Designing a minibinder against a DUF2794 domain

This site poses two chemical problems side by side. A helical face mixes leucine, valine and alanine with charged and polar side chains, so a binder has to cover the greasy patches while accommodating their neighbours. Next to it runs a strand edge, whose backbone amides and carbonyls need hydrogen-bond partners once water is displaced. The target is a DUF2794 domain-containing protein from Rhodospirillales, possibly one domain of it, and the binder has 64 residues. All structures and binding outcomes here are computed, not measured.

Target sequence: MAQVIRLADRKKRGAPVYFNRAELNALLAVYSRFVAKGEWRDYGIAHEPGMARFSVHRHTHETAQYTVVKLAPRGPNAAPEYLLFEGDKRIRRSTSLLDLLNLFDKPVRLISS

Starting binder: QEEEERRGGGLSEEERRERRRLRAVRAQLAPALEEIYSFIIYNKKNNKDDGPPYFSMHFTTELP

Structure prediction before any mutation:
Amino acid sequence: MAQVIRLADRKKRGAPVYFNRAELNALLAVYSRFVAKGEWRDYGIAHEPGMARFSVHRHTHETAQYTVVKLAPRGPNAAPEYLLFEGDKRIRRSTSLLDLLNLFDKPVRLISS
Amino acid sequence: QEEEERRGGGLSEEERRERRRLRAVRAQLAPALEEIYSFIIYNKKNNKDDGPPYFSMHFTTELP
Repeated sequence: MAQVIRLADRKKRGAPVYFNRAELNALLAVYSRFVAKGEWRDYGIAHEPGMARFSVHRHTHETAQYTVVKLAPRGPNAAPEYLLFEGDKRIRRSTSLLDLLNLFDKPVRLISS
Repeated sequence: QEEEERRGGGLSEEERRERRRLRAVRAQLAPALEEIYSFIIYNKKNNKDDGPPYFSMHFTTELP
């Protein structure tokens, strides 16, 4: 997703969605582990109408291996939703970013030392 | 029965190399996080409510 789609220039389609500091830190923590493994090399951060995206890439010129999307809440009392894509396929959805990112962790780390 | 070296050989050479790379990557990303967040704050403050706040950034991470 190298080019920016200019749909927002037609009009404000939705409120801006941004990752906060804690979310960025969590995303980059996962990214760092997979860079160290040799699996990812690049990341992207993008804002689009109604969403924020964080993408990771194996190589600079390739499409994203995974993308995390943060959507605006759907109602006044709803939490934001997070989606995880592998390529263009949605494989996870959660209201907890950390729960979404658990896909990249070993479950055994949650238990004893 | 050694606590951290519970396996006789400990971490493999590849695991040690991975841990060293992880530290190096995290050292690069800490200031990158600050720059990214500052840019987000700048865009929230300076794009006005009627401007187009949409943008994208792409980063490559260098390994030591």

The starting binder lays a long helix across the target, with Leu22, Val25, Leu29, Leu33, Ile36 and Tyr37 facing it. The binder's strand pairs through Phe55, Met57 and Phe59 with the backbone of target His47, Ile45 and Tyr43, respectively. Each trial makes substitutions in the template, the best binder so far.

Trial 1 is Ala32His/Tyr37Leu, and predicted binding is essentially unchanged. Both sit in the binder's helix. Histidine, like the alanine before it, only grazes target Tyr43. At position 37, tyrosine lies against target Asn20 and Arg21, whereas leucine meets Arg21 and Leu24. That is a more hydrophobic pairing, but two contacts elsewhere along the helix lapse, and the template stays as it is.

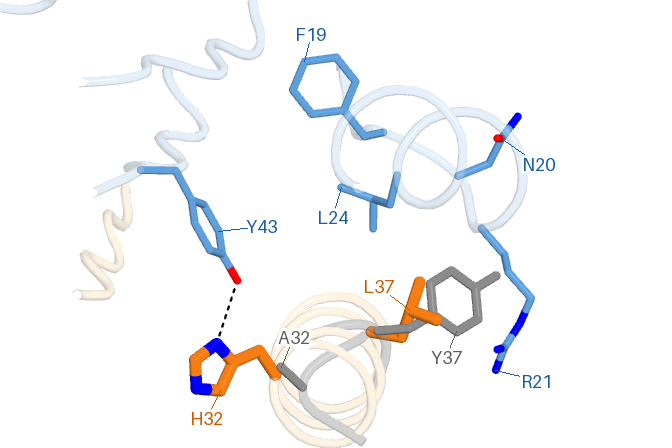
Tyr37Leu and Ala32His near target Asn20, Arg21, Leu24 and Tyr43, with old side chains in gray, new ones in orange and target residues in blue. Throughout, dashed lines are the polar contacts of just the one model drawn; only those that persist from model to model count as bonds in the text.

Trial 2, Thr61Pro, is predicted to be tolerated, with no real gain. In the loop after the binder's strand, threonine hydrogen-bonds to target Tyr31 and the Arg41 backbone and rests against Val35. Proline has neither a hydroxyl nor an amide hydrogen, and keeps only a backbone hydrogen bond to Arg41. Binder Phe59 now reaches target Tyr31, which may compensate. The substitution is not kept.

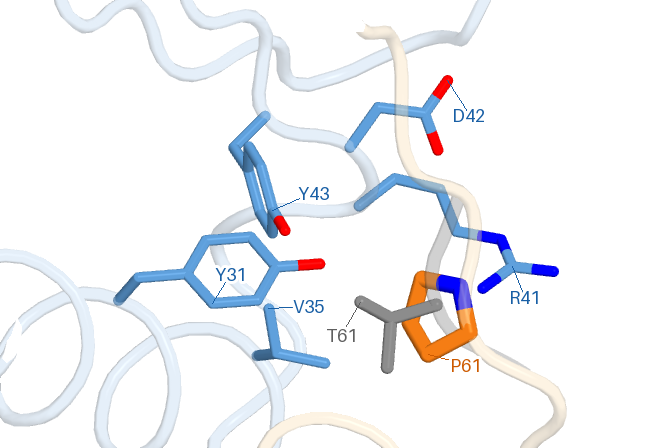
Thr61Pro beside target Tyr31, Val35 and Arg41.

In trial 3, Glu34Pro/Thr61Pro comes out far behind in the prediction. The variant cannot be placed reliably on the target, so there are no new contacts to read. Since Pro61 alone is tolerated, suspicion falls on Pro34. It removes the glutamate's salt bridge to target Arg21 and puts a residue that cannot donate a backbone hydrogen bond into the helix. Either could matter.

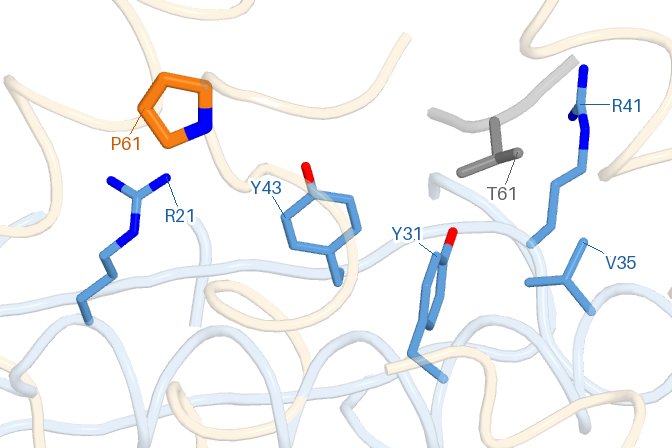
Thr61Pro, with the variant laid onto the earlier design's pose, near target Tyr31, Val35 and Arg41.

Trial 4 brings Asp50Thr/Tyr54Gly, which leaves predicted binding about where it was. Both lie in the loop before the binder's strand. Asp50 only brushes target Lys12, and threonine finds no lasting partner. Tyr54 hydrogen-bonds to the backbone of target Gly14 and covers His47, Glu48 and Pro49, while glycine retains just a touch of His47. Those tyrosine contacts seem to be worth less than their extent suggests. Neither change is adopted.

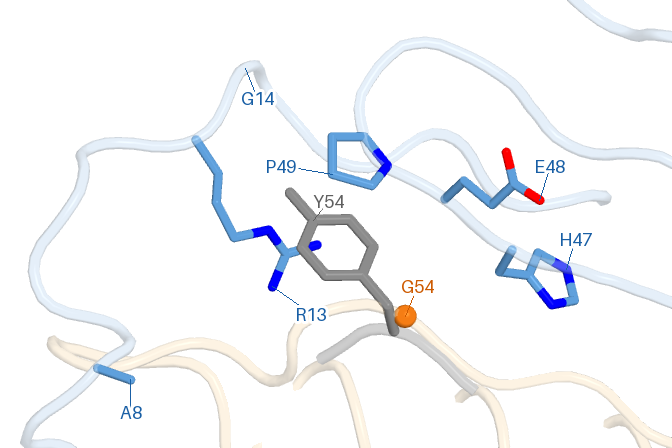
Tyr54Gly near target Gly14, His47, Glu48 and Pro49.

With Phe55Tyr in trial 5, predicted binding is again much the same. This strand residue keeps its backbone pairing with target His47, but the ring now lies against target Val4 and Arg6 instead of His47. The new contacts near the target's N-terminus bring no evident benefit, so Phe55 stays.

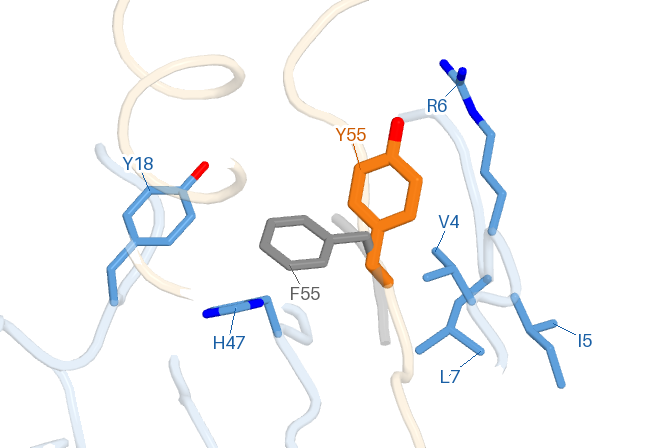
Phe55Tyr with target Val4, Arg6 and His47.

Trial 6, Leu29Phe, is predicted to weaken binding greatly. From the middle of the binder's helix, leucine fits against target Tyr31, Ser32 and Tyr43. Phenylalanine contacts only target Leu28, and binder Leu22, Leu33 and Ile36 each lose a contact too. The likely reason is shape: a broad, rigid ring cannot settle where the branched leucine does, and disturbs the seating of the helix.

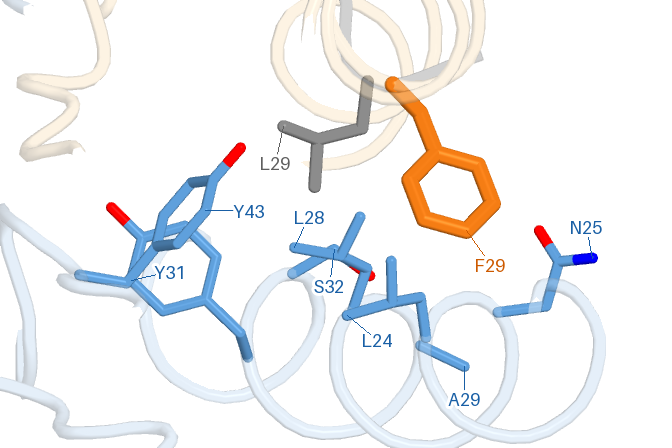
Leu29Phe among target Leu28, Tyr31, Ser32 and Tyr43.

Trial 7 tests Val25Met/Met57Phe, a much poorer predicted binder. In the template, helical Val25 sits against target Ser32 and Val35, and Met57 in the strand both pairs with and leans on target Ile45. The variant has no dependable modelled position. Both replacements are larger, so crowding is plausible, but the blame cannot be assigned to either.

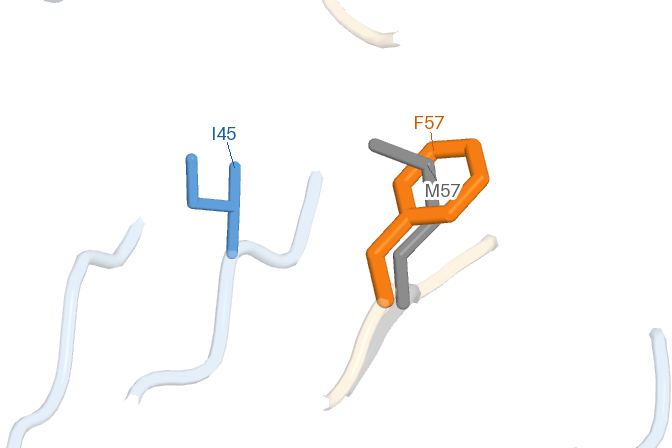
Met57Phe beside target Ile45.

In trial 8, Ser56Glu/Thr61Pro comes out ahead in the prediction, and becomes the template. Glutamate in the strand lies against target Ala46, as serine did. Proline gives up the threonine's hydrogen bonds and rests against target Arg41, while binder Phe59 again picks up Tyr31. Because Pro61 alone is neutral, Glu56 appears to contribute, at least in its company. An acidic residue might suit this arginine-rich target, but no new salt bridge appears, and the contacts do not explain the gain.

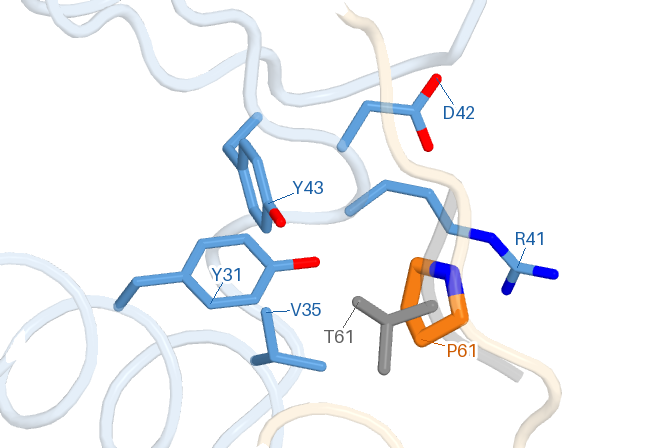
Thr61Pro with target Tyr31, Val35, Arg41 and Asp42.

Trial 9, Arg6Ala/Tyr54Gly, makes little difference to predicted binding. Binder position 6, in the N-terminal loop, has no persistent target contact with either side chain. Tyr54 in this template lies against target Glu48, and glycine merely skims Leu7 and His47. For a second time the ring looks dispensable, though removing it gains nothing and the template is retained.

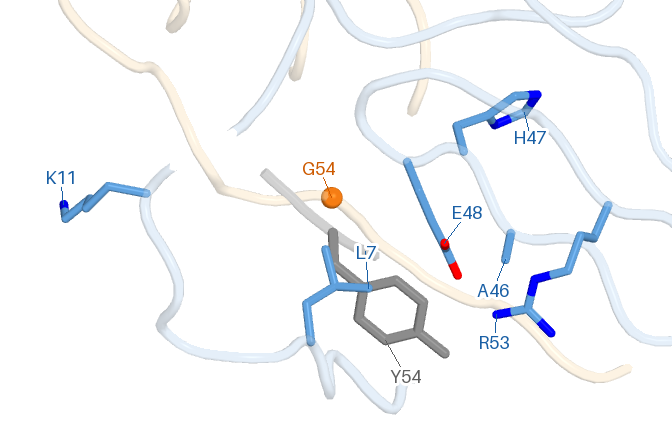
Tyr54Gly near target Leu7, His47 and Glu48.

For Arg26Phe/Lys44Gln in trial 10, predicted binding is sharply reduced. Both are helix positions. Phenylalanine presses on target Ser32, which arginine scarcely reached, and glutamine keeps the lysine's contact with target Tyr18. Elsewhere, binder Leu29 gains target Tyr43 as Ile36 loses it, and Pro61 leaves target Arg41. A ring against a small polar residue may be a poor match, but the pair also removes two positive charges, and the effects cannot be separated.

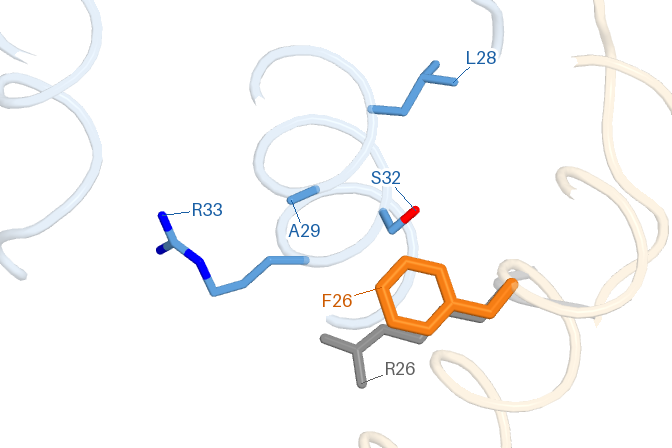
Arg26Phe facing target Leu28, Ala29, Ser32 and Arg33.

Trial 11 changes the strand with Glu56Lys/Phe59Leu, and is predicted to be very damaging. Lysine reverses the charge at position 56, loses target Ala46 and only brushes Ile45. Leucine still touches target Tyr43, but the phenylalanine's contact with Tyr31 and its backbone hydrogen bond to Tyr43 are both gone. Looser strand pairing and an unfavourable charge are both reasonable explanations, and this trial cannot choose between them.

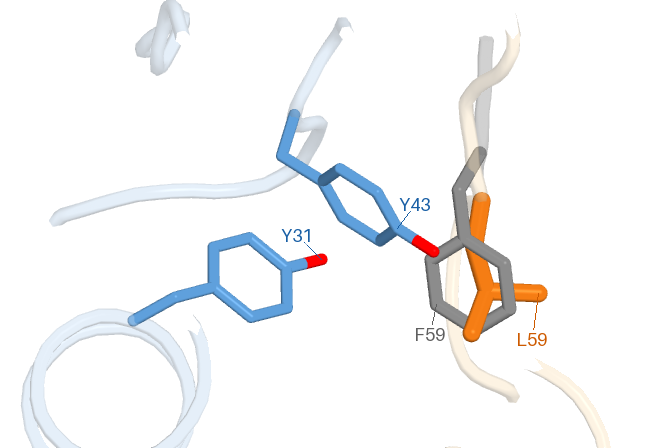
Phe59Leu beside target Tyr31 and Tyr43.

Trial 12, Arg21Asn, gives a poorer predicted binder. The binder's Arg21 reaches from the helix to hydrogen-bond with the backbone of target Ala36. Asparagine still touches that alanine but makes no such bond. It probably lacks the reach, and a positive guanidinium group is well suited to a carbonyl at the end of a target helix.

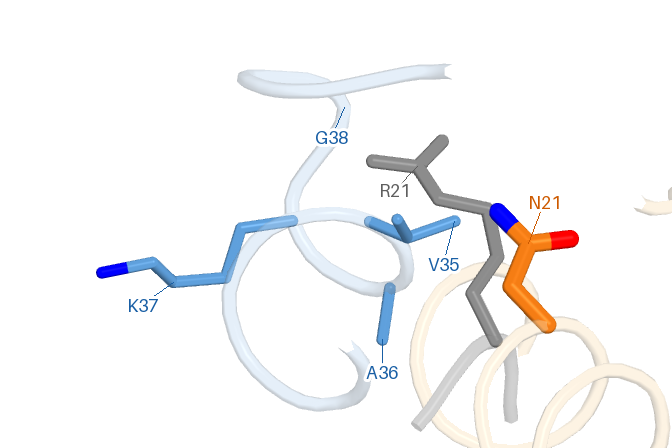
Binder Arg21Asn near target Val35, Ala36, Lys37 and Gly38.

Trial 13 introduces Glu13Pro, and predicted binding holds level. Neither residue has a lasting contact with the target. Position 13 is at the start of the binder's helix, where proline's missing amide hydrogen usually costs little, which may be why it fares differently from Pro34. It is not carried forward.

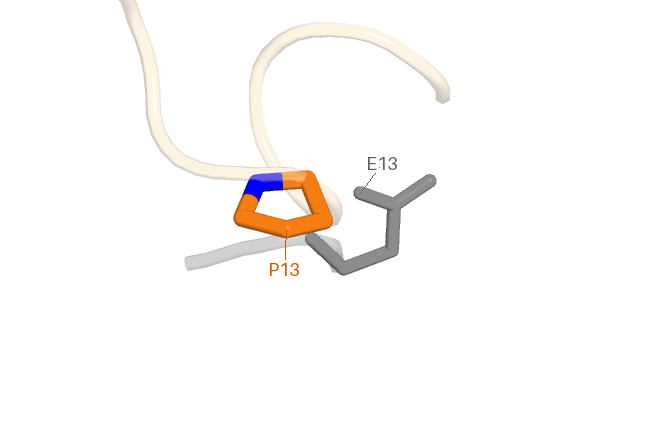
Glu13Pro, with no target residue close enough to be drawn.

In trial 14, Leu22Thr falls far behind in the prediction. Leucine on the binder's helix spans target Ser32 and Ala36. Threonine touches Ser32 and Arg33 instead, and the whole binder shifts: Glu18 leaves target Ala36, and at the far end Phe59 and Pro61 leave target Tyr31 and Arg41. Shorter, more polar and less comfortable in a helix, threonine apparently cannot hold the binder in position as leucine does.

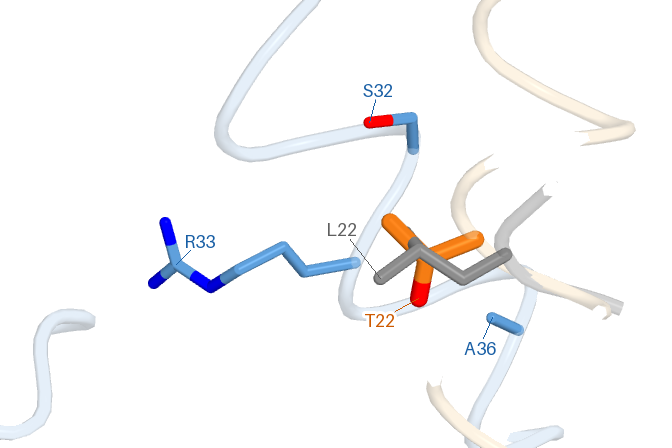
Leu22Thr against target Ser32, Arg33 and Ala36.

Trial 15, Arg21Gln/Leu33Phe, is predicted to weaken binding severely. Glutamine, like asparagine, touches target Ala36 without the backbone hydrogen bond. Further along the helix, phenylalanine keeps the leucine's contacts with target Leu24 and Leu28 and adds target Arg21 and Asn25, while binder Glu18 and Pro61 each lose a contact. The ring may be too bulky despite touching more of the target, but its effect is confounded with the loss of the binder's arginine.

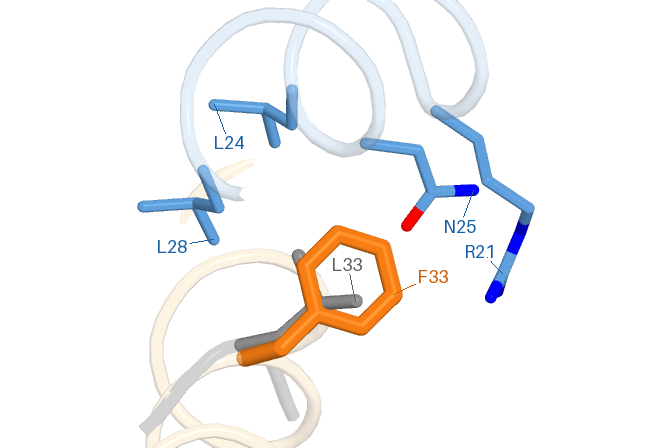
Leu33Phe among target Arg21, Leu24, Asn25 and Leu28.

Trial 16 tries Tyr37Leu alone, and predicted binding is improved. In this template the tyrosine lies only against target Arg21. Leucine keeps that contact and adds target Leu24, plausibly extending the aliphatic surface formed by binder Leu33 and Ile36. The neutral result in trial 1 came with His32 and an earlier template, either of which could have masked the benefit. Leu37 joins the template.

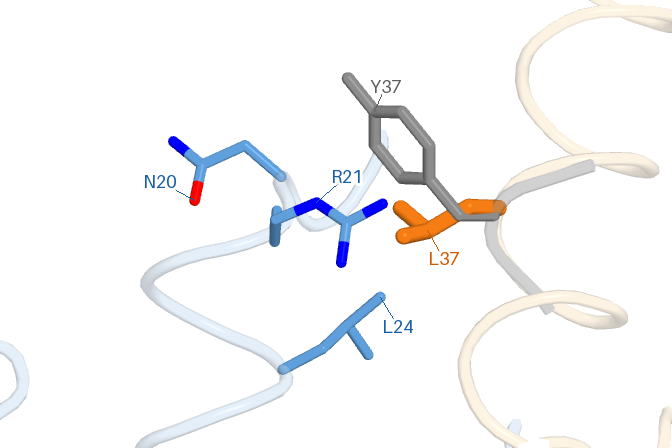
Tyr37Leu with target Asn20, Arg21 and Leu24.

Trial 17, Ile36Val, is predicted to be tolerated but no better. Isoleucine reaches from the binder's helix to target Leu24, Tyr43 and Ile45. Valine, one carbon shorter, retains only Ile45, so this position seems to have some slack. The template keeps isoleucine.

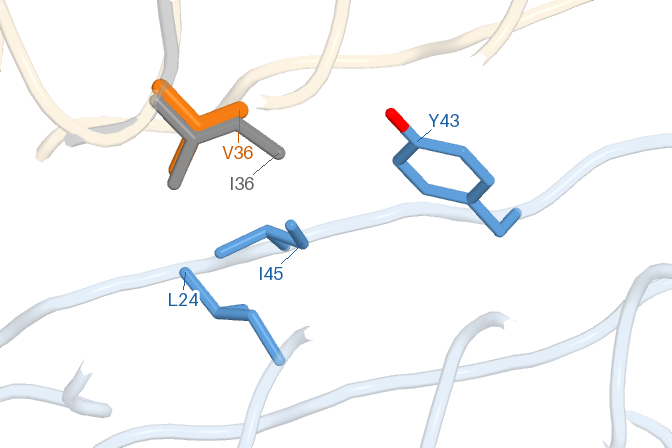
Ile36Val near target Leu24, Tyr43 and Ile45.

The best design is therefore the one from trial 16. It carries Tyr37Leu/Ser56Glu/Thr61Pro, is a better predicted binder than the starting design, and has a confidently modelled interface.

Final binder: QEEEERRGGGLSEEERRERRRLRAVRAQLAPALEEILSFIIYNKKNNKDDGPPYFEMHFTPELP

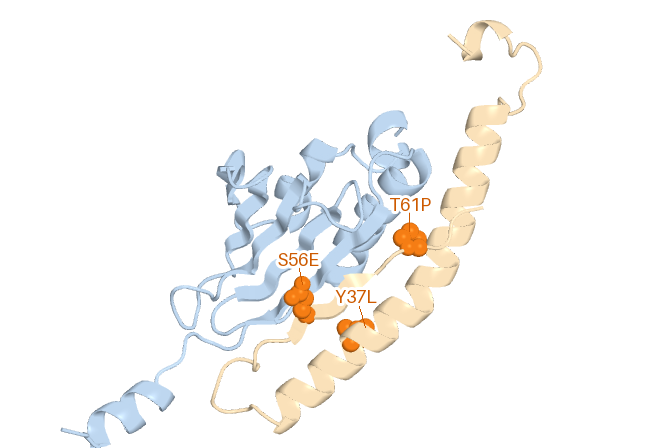
The whole final complex, with the target in pale blue, the binder in pale orange and the side chains that differ from the start as orange spheres.

The predictions favor a binder that presents well-fitted aliphatic side chains to the target's helical face and pairs its backbone with the strand from target Tyr43 to His47. The clearest preferences on the binder's helix are Leu22 against target Ser32 and Ala36, Leu29 against Leu28 and Tyr31, Leu37 against Leu24, and an arginine at position 21 to reach the Ala36 backbone. Binder Val25, Leu33, Glu34 with its salt bridge to target Arg21, Met57, and Phe59 against target Tyr31 and Tyr43 also look worth keeping, although each was changed only in a pair. Glu56 is favored together with Pro61. There is more freedom at binder positions 6, 13, 32, 50 and 54, and for conservative changes at 36 and 55.

What the predictions discourage is an aromatic ring at binder position 29, a small polar residue at 22, an amide in place of arginine at 21, and proline at 34 within the helix. With less certainty, they also argue against extra bulk at 25, 26, 33 and 57, lysine at 56 and leucine at 59.